# Walking through a minibinder interface with a DUF5082 protein

The target is the DUF5082 domain-containing protein from Scardovia inopinata.

Target sequence: MNKEYYEQRRDELIHQKNRELEKCTKDSDRIKSDLHRLMEEASLGIDMAQQEIYRTGDRIYQGLLPQGFEADRAEVGISVRRFQDMCDNEVENYRQQVRAVEQRRDDISLSYQKQISNLDERYSCGEKE

Starting binder sequence: KRKKEIDIIEEAVEELPKETDDGEDVGYAVNLVRFLESVADRFRSSGKVSDRLAREIVKIVRFPARVVIYRNNRRRRDRRRRRRRR

Co-folded model of the target and the binder:
Amino acid sequence: MNKEYYEQRRDELIHQKNRELEKCTKDSDRIKSDLHRLMEEASLGIDMAQQEIYRTGDRIYQGLLPQGFEADRAEVGISVRRFQDMCDNEVENYRQQVRAVEQRRDDISLSYQKQISNLDERYSCGEKE
Amino acid sequence: KRKKEIDIIEEAVEELPKETDDGEDVGYAVNLVRFLESVADRFRSSGKVSDRLAREIVKIVRFPARVVIYRNNRRRRDRRRRRRRR
């Protein structure tokens, strides 16, 4: 294997590695953006629902709403907690997807490191193709 | 067959009054529905929005809708009583 052929092959491997790592970074960034929006929107929706629960409690205490709304207020409180639990589970699902993409990125990097090392060893040992 | 999750959420939005003397409370309820629908759409990472999630969203949005309707009806009744000749 002559020097020019070795250098061309090595450059090809580096470019291939960089392209695949860029795909992983792009995927990770997209998943993180979706996770951030889920967390932000869930927090806003839960905060708005909790504010309504508090407002209704105050209005019942002040006599501005009938006492009959107290049972409804308690049921909504249960539903808000259940919704929050489901959101927390989906946040964890997104975090697992991020970890999977990051692991794939590490696996790709390691795989190309081995290929480049094998190429370098063949050239330095005087094996030429 | 079961209703799709989107249909259940849309029914909750349709229960909101279209016109009311207190537009602030209607705007609040509409915004709450919008945020909860957006959250449900993000659950599509699993490929499905469960009936359970939609049911909880419906319960959460129907409560402020009922409060708005009650307050609006009470305000209309109070204005009619003030207009009586006495």

The structures here are computed rather than measured, so read every effect on binding as a prediction.

## Helix 2, the loop and helix 3

Design 1 makes three substitutions in the binder: Y28R, K48R and R52P. With them, the binder is predicted to hold the target more firmly. On helix 2, Y28 lies against target M48 and E52 and hydrogen-bonds to the M48 backbone. R28 leaves M48 and forms a salt bridge with E52, despite the like charges of target R55 and R59 nearby. In the loop, K48 has no lasting partner, whereas R48 pairs with target E90. On helix 3, P52 keeps little of R52's contact with target M86.

The new salt bridges plausibly help, but no substitution is isolated here. All three carry forward into the incumbent, the best design so far and the basis for the next.

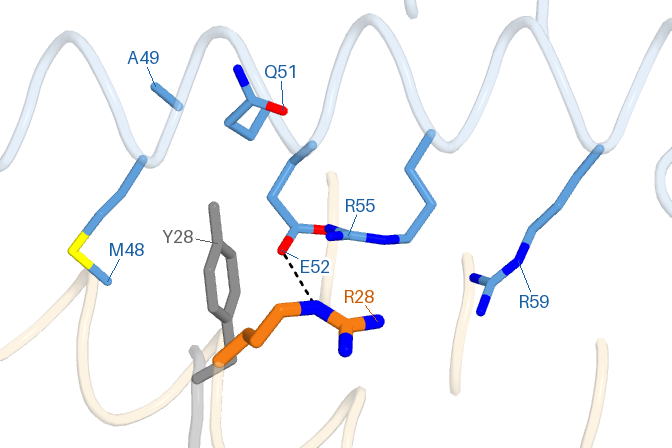
Y28R beside target M48, E52, R55 and R59, with the old side chain gray, the new one orange and target residues blue. Throughout, dashed lines are the polar contacts of just the one model drawn; the text goes by what most predictions agree on, which may be fewer bonds.

Design 2 combines R48L, L53V and K59H. For this variant, the modelled interface binds far worse. No reliable bound arrangement emerges, so only the old contacts offer clues. Leucine cannot replace R48's salt bridge to target E90, and on helix 3, valine may fall short of target F83 and M86, which L53 reaches.

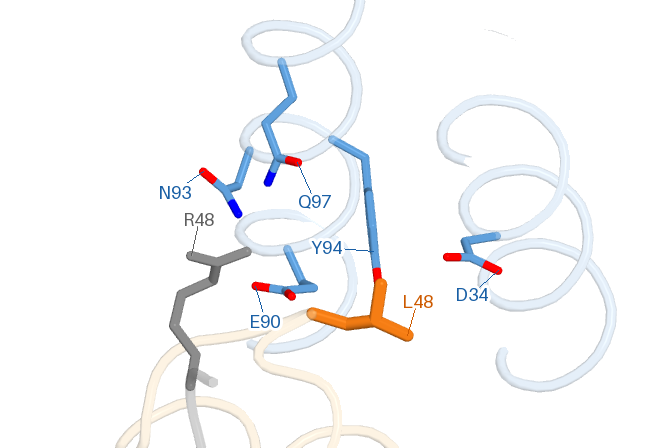
R48L, overlaid on the incumbent's pose, near target E90, N93 and Y94.

Design 3 brings L36E, I60V and R74K, and predicted binding worsens sharply. The binder cannot be placed with confidence. In the incumbent, L36 on helix 2 and I60 on helix 3 both meet target F83, while R74 only grazes a target loop. Burying a charge beside F83 while shortening a neighbouring side chain is probably costly.

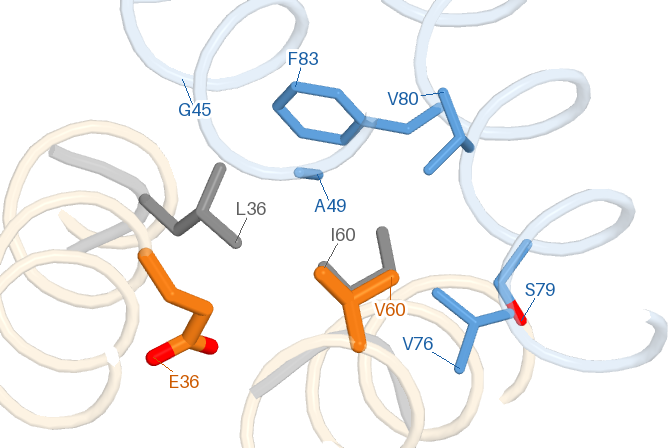
I60V and L36E near target G45, V80 and F83.

Design 4 changes only R42Q, on helix 2, and the computed result is a gain in binding. R42 forms a salt bridge with target E41 but sits close to the positive target R37. Q42 gives up that bridge, keeps contact with target L38, and hydrogen-bonds to target R37, Y94 and the backbone of D34. A neutral amide both donates and accepts hydrogen bonds, which likely suits this patch of mixed charge. R42Q joins the incumbent.

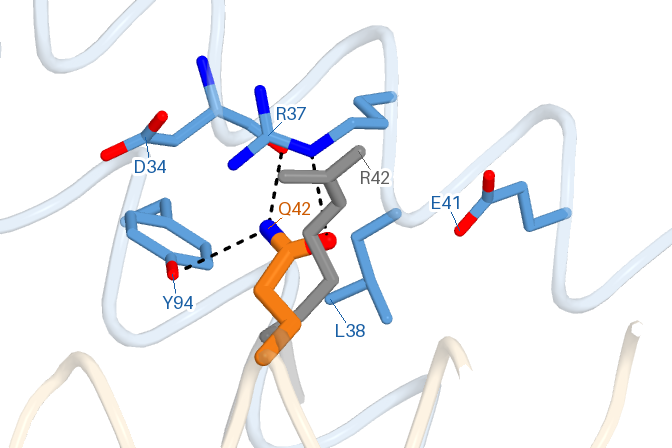
R42Q among target D34, R37, L38, E41 and Y94.

## The central face and its edges

Design 5, the F35L, I60F and V67S variant, loses much of its predicted affinity. On helix 2, L35 keeps target L44 and meets E41, but drops the contact F35 makes with target M48. On helix 3, F60 adds target A49, while S67 loses target F69. Thinner hydrophobic packing or crowding by the new ring could be responsible.

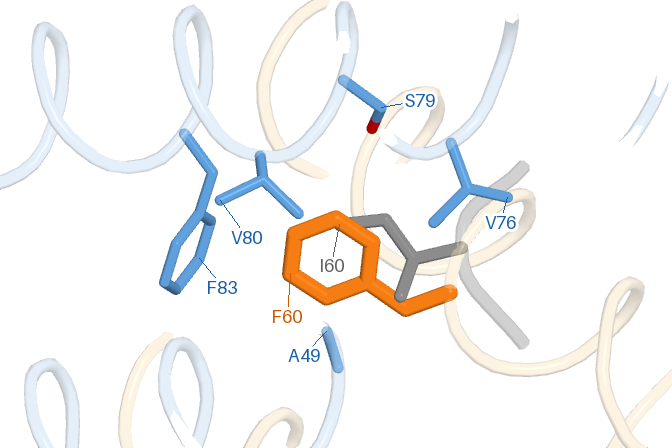
I60F near target A49, S79, V80 and F83.

With R48E, K59N and F63E, design 6 is expected to hold the target far less firmly. It yields no trustworthy complex. E48 would face the negative target E90, and E63 would put an acid beside target D72, where the F63 ring of helix 3 also rests on T56, R73 and V76. Repulsion at either site is a reasonable suspect.

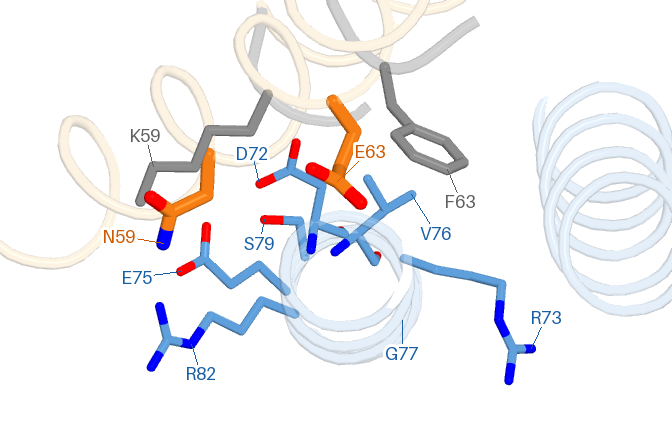
F63E and K59N, overlaid on the incumbent's pose, near target D72, V76 and R82.

For design 7, the single substitution L32Y, the modelled interface binds far worse. L32, on helix 2, nestles against target G45, M48 and A49, and Y32 loses G45. Glycine and alanine leave a shallow hollow on a helix surface, and leucine seems to fit this one better than a long, flat ring does.

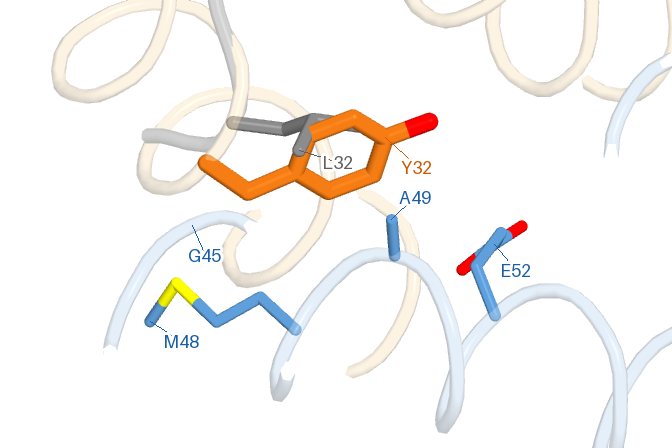
L32Y beside target G45, M48 and A49.

Design 8 turns to R28L alone, and predicted binding worsens. R28 pairs with target E52 and leans on target R55, while L28 merely brushes these and M48. A salt bridge appears between binder D25 and target R55, but evidently does not compensate. This isolates arginine's advantage over leucine, probably a matter of charge and reach.

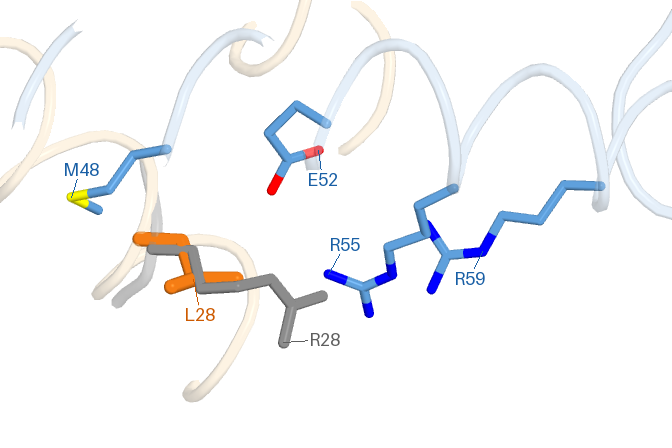
R28L near target M48, E52, R55 and R59.

## Along helix 3 and the preceding loop

Design 9 introduces E56W, F63W and V67E, and the computed result is a large loss of binding. Its position on the target is uncertain. Tryptophan cannot keep E56's salt bridge with target R82, W63 may be too bulky, and E67 puts a charge where valine touches the nonpolar target L65 and F69.

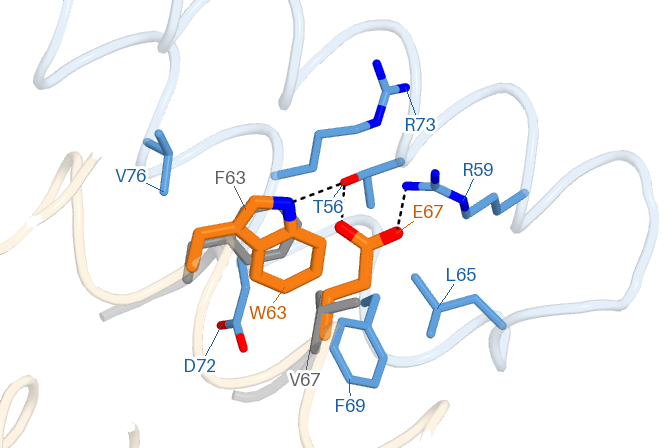
F63W and V67E near target L65, F69, D72 and V76.

Design 10, carrying R48K, K59M and I60Q, drops steeply in predicted affinity. Without a dependable complex, we reason from the incumbent. Q60 would bring a polar amide against target V80 and F83. K48 keeps its positive charge, but recall that this lysine finds no steady partner in the starting binder.

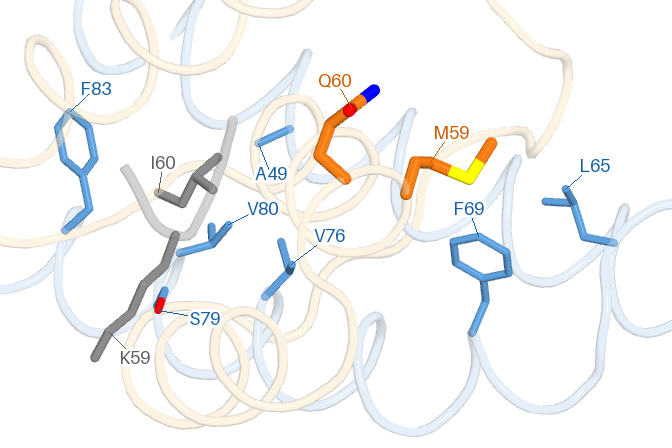
I60Q and K59M, overlaid on the incumbent's pose, near target S79, V80 and F83.

With D25A, R48Y and R66P, design 11 is predicted to grip the target much less firmly. No convincing placement is found. Each replaced residue forms a salt bridge in the incumbent, with target R59, E90 and D72 respectively. Proline, which lacks a backbone amide hydrogen, may also distort helix 3.

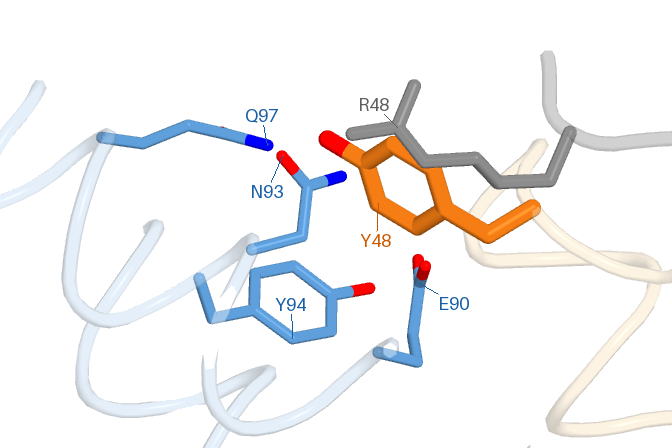
R48Y, overlaid on the incumbent's pose, near target E90, N93 and Y94.

For design 12, with S46T, P52F and F63Y, the interface is expected to bind far worse. The new contacts cannot be resolved. S46 and P52 only skim the target in the incumbent, whereas F63 is well seated. Its site may not accept an added hydroxyl, but the old contacts do not settle the cause.

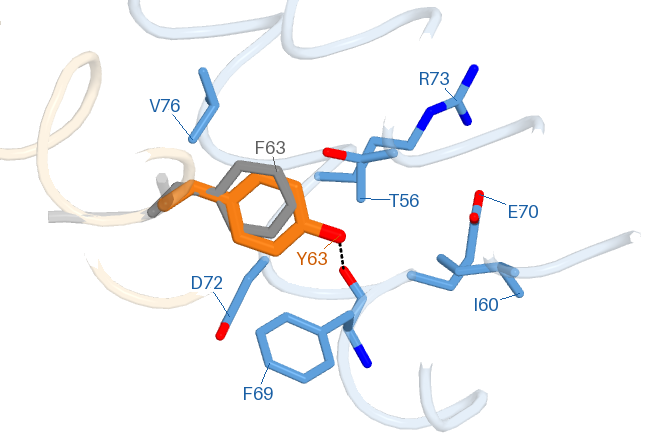
F63Y among target T56, D72, R73 and V76.

## Across both contact helices

Design 13 brings together L32F, R48F and K59L, and modelled binding worsens greatly. The binder has no well-defined placement. F32 puts a ring at the target's G45 and A49 hollow, echoing design 7, and F48 cannot form a salt bridge with target E90. Any relief from removing K59's charge near target R82 appears outweighed.

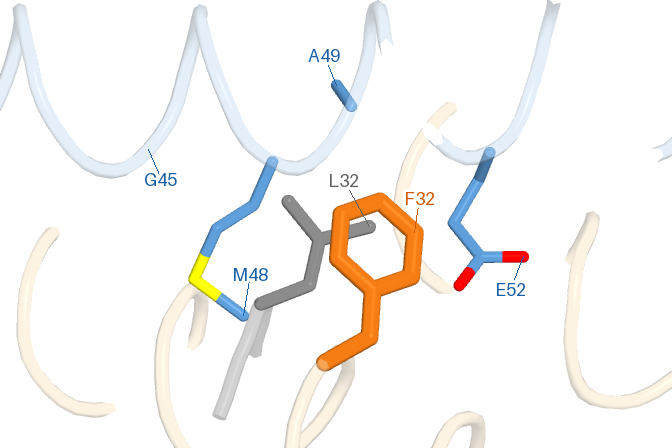
L32F beside target G45, M48 and A49.

Design 14 makes R28Y, Q42M and R48Y, and the prediction is a large loss of binding. Y28 returns to target M48 at the expense of the E52 salt bridge. M42 lies against target R37 and L38 without glutamine's hydrogen bonds, and Y48 makes no lasting contact. Losing these polar interactions together probably explains the result.

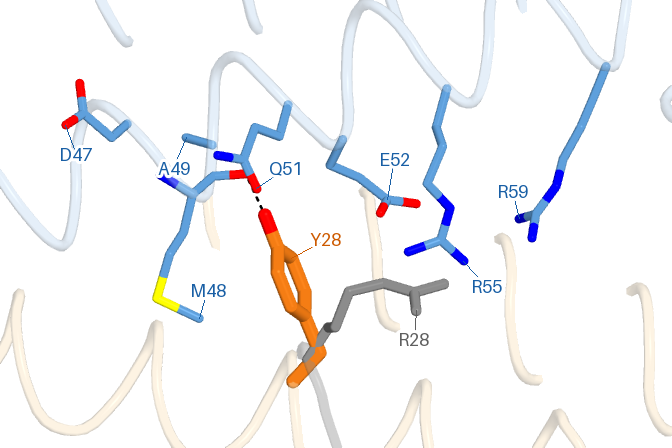
R28Y near target M48, E52 and R55.

Design 15, the I60L variant, loses predicted affinity. Both side chains touch target S79, V80 and F83, so the local contacts do not explain the difference. Elsewhere, among other shifts, binder L36 loses target G45 and binder E56 loses target M86. Moving the side chain's branch point may change how the helices settle.

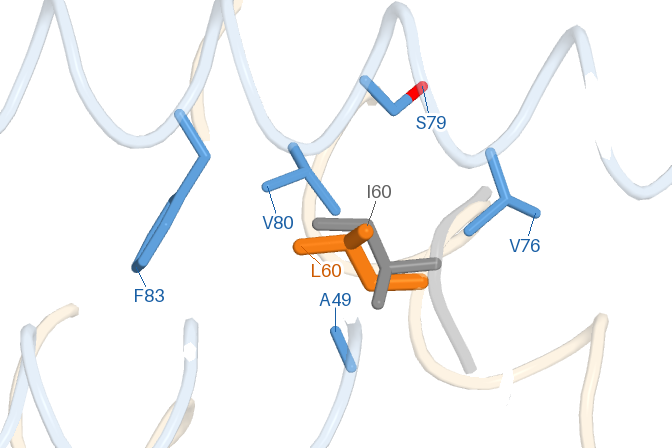
I60L near target S79, V80 and F83.

With N31V, V39M and E56R, design 16 is computed to hold the target far more weakly. No credible bound structure results. V39, on helix 2, is tucked among target L38, E41, A42 and F83, where methionine may be too long. R56 would turn the attraction to target R82 into repulsion.

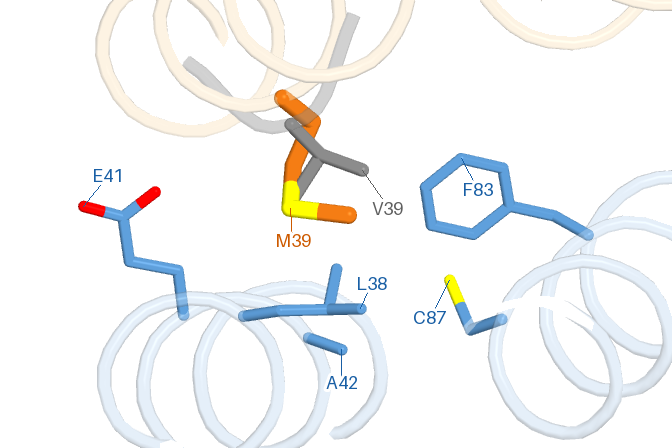
V39M among target L38, E41, A42 and F83.

For design 17, combining R48Y, F63I and Y70H, the modelled interface binds much worse. Its geometry remains unresolved. Besides removing target E90's charged partner, it strips the ring from position 63 and puts a smaller, more polar one where Y70 covers target L65, P66 and F69. Any of these could contribute.

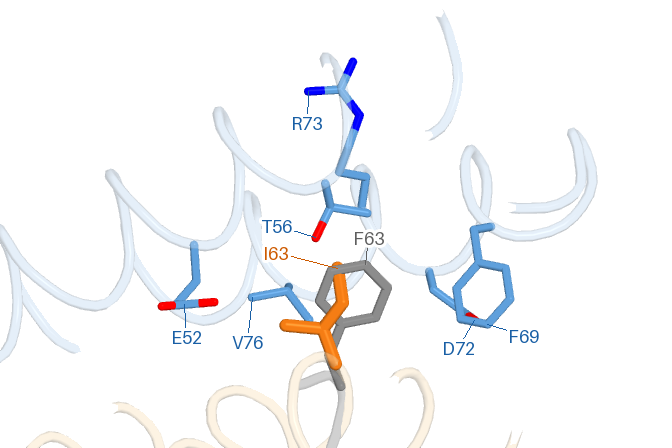
F63I near target T56, D72, R73 and V76.

Design 18 brings E5K, P64L and R66S, and predicted binding improves. Position 5, on helix 1, makes no steady target contact before or after. On helix 3, L64 reaches target E52, which P64 does not hold in the incumbent. S66 gives up R66's salt bridge with target D72 and just grazes target F69. Binder R71 also gains contact with target R59, while binder I60 loses target F83.

Replacing a proline may regularize the helix as well as add packing, though the credit cannot be assigned to one substitution. All three are kept.

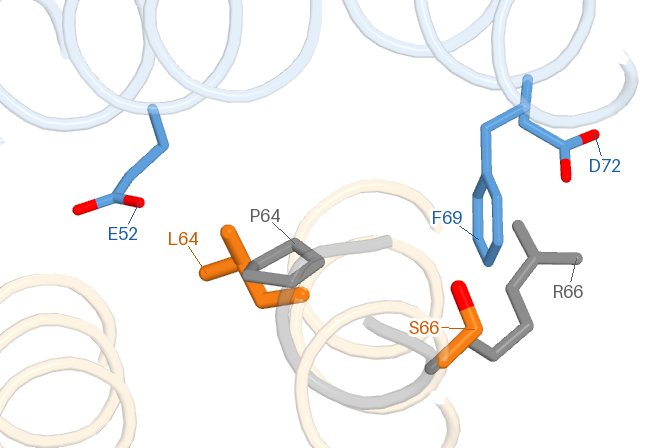
R66S and P64L near target E52, F69 and D72.

## The whole interface

Design 18 is the best overall, with predicted binding far better than that of the starting binder. It carries E5K, Y28R, R42Q, K48R, R52P, P64L and R66S.

Final binder sequence: KRKKKIDIIEEAVEELPKETDDGEDVGRAVNLVRFLESVADQFRSSGRVSDPLAREIVKIVRFLASVVIYRNNRRRRDRRRRRRRR

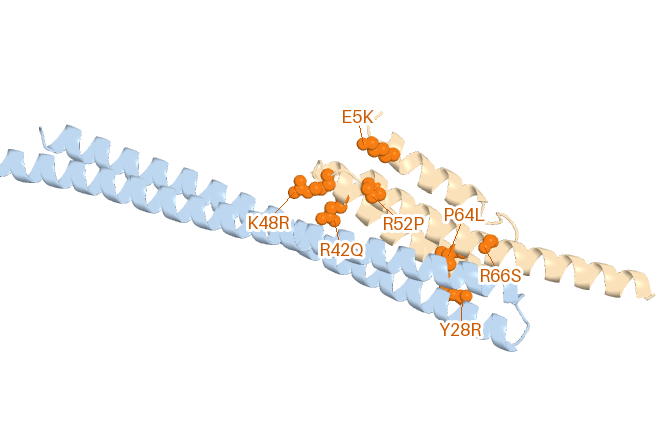
The final complex, with the target pale blue, the binder pale orange and side chains that differ from the start as orange spheres.

The predictions favor a closely fitted hydrophobic centre. Binder L32, F35, L36 and V39 cover the target helix from L38 to A49, while binder L53, I57 and I60 cover target V80, F83 and M86. Shape matters: single substitutions favor leucine over tyrosine at 32 and isoleucine over leucine at 60. Further along, binder F63 rests by target V76, and binder V67 and Y70 meet target L65 and F69. Every design replacing F63 fares far worse, although each has other changes too.

Around this centre, the predictions favor polar side chains matched to their neighbours. The clearest cases are arginine at binder position 28, facing target E52, and neutral glutamine at 42, among target D34, R37 and Y94. Arginine at 48 for target E90, glutamate at 56 for target R82 and leucine rather than proline at 64 have support only from combined substitutions. Not every salt bridge is essential, since the best design does without the one to target D72.

The predictions disfavor aromatic rings at 32 and, less directly, charged or polar groups on the hydrophobic face and reversed charges opposite target E90 and R82.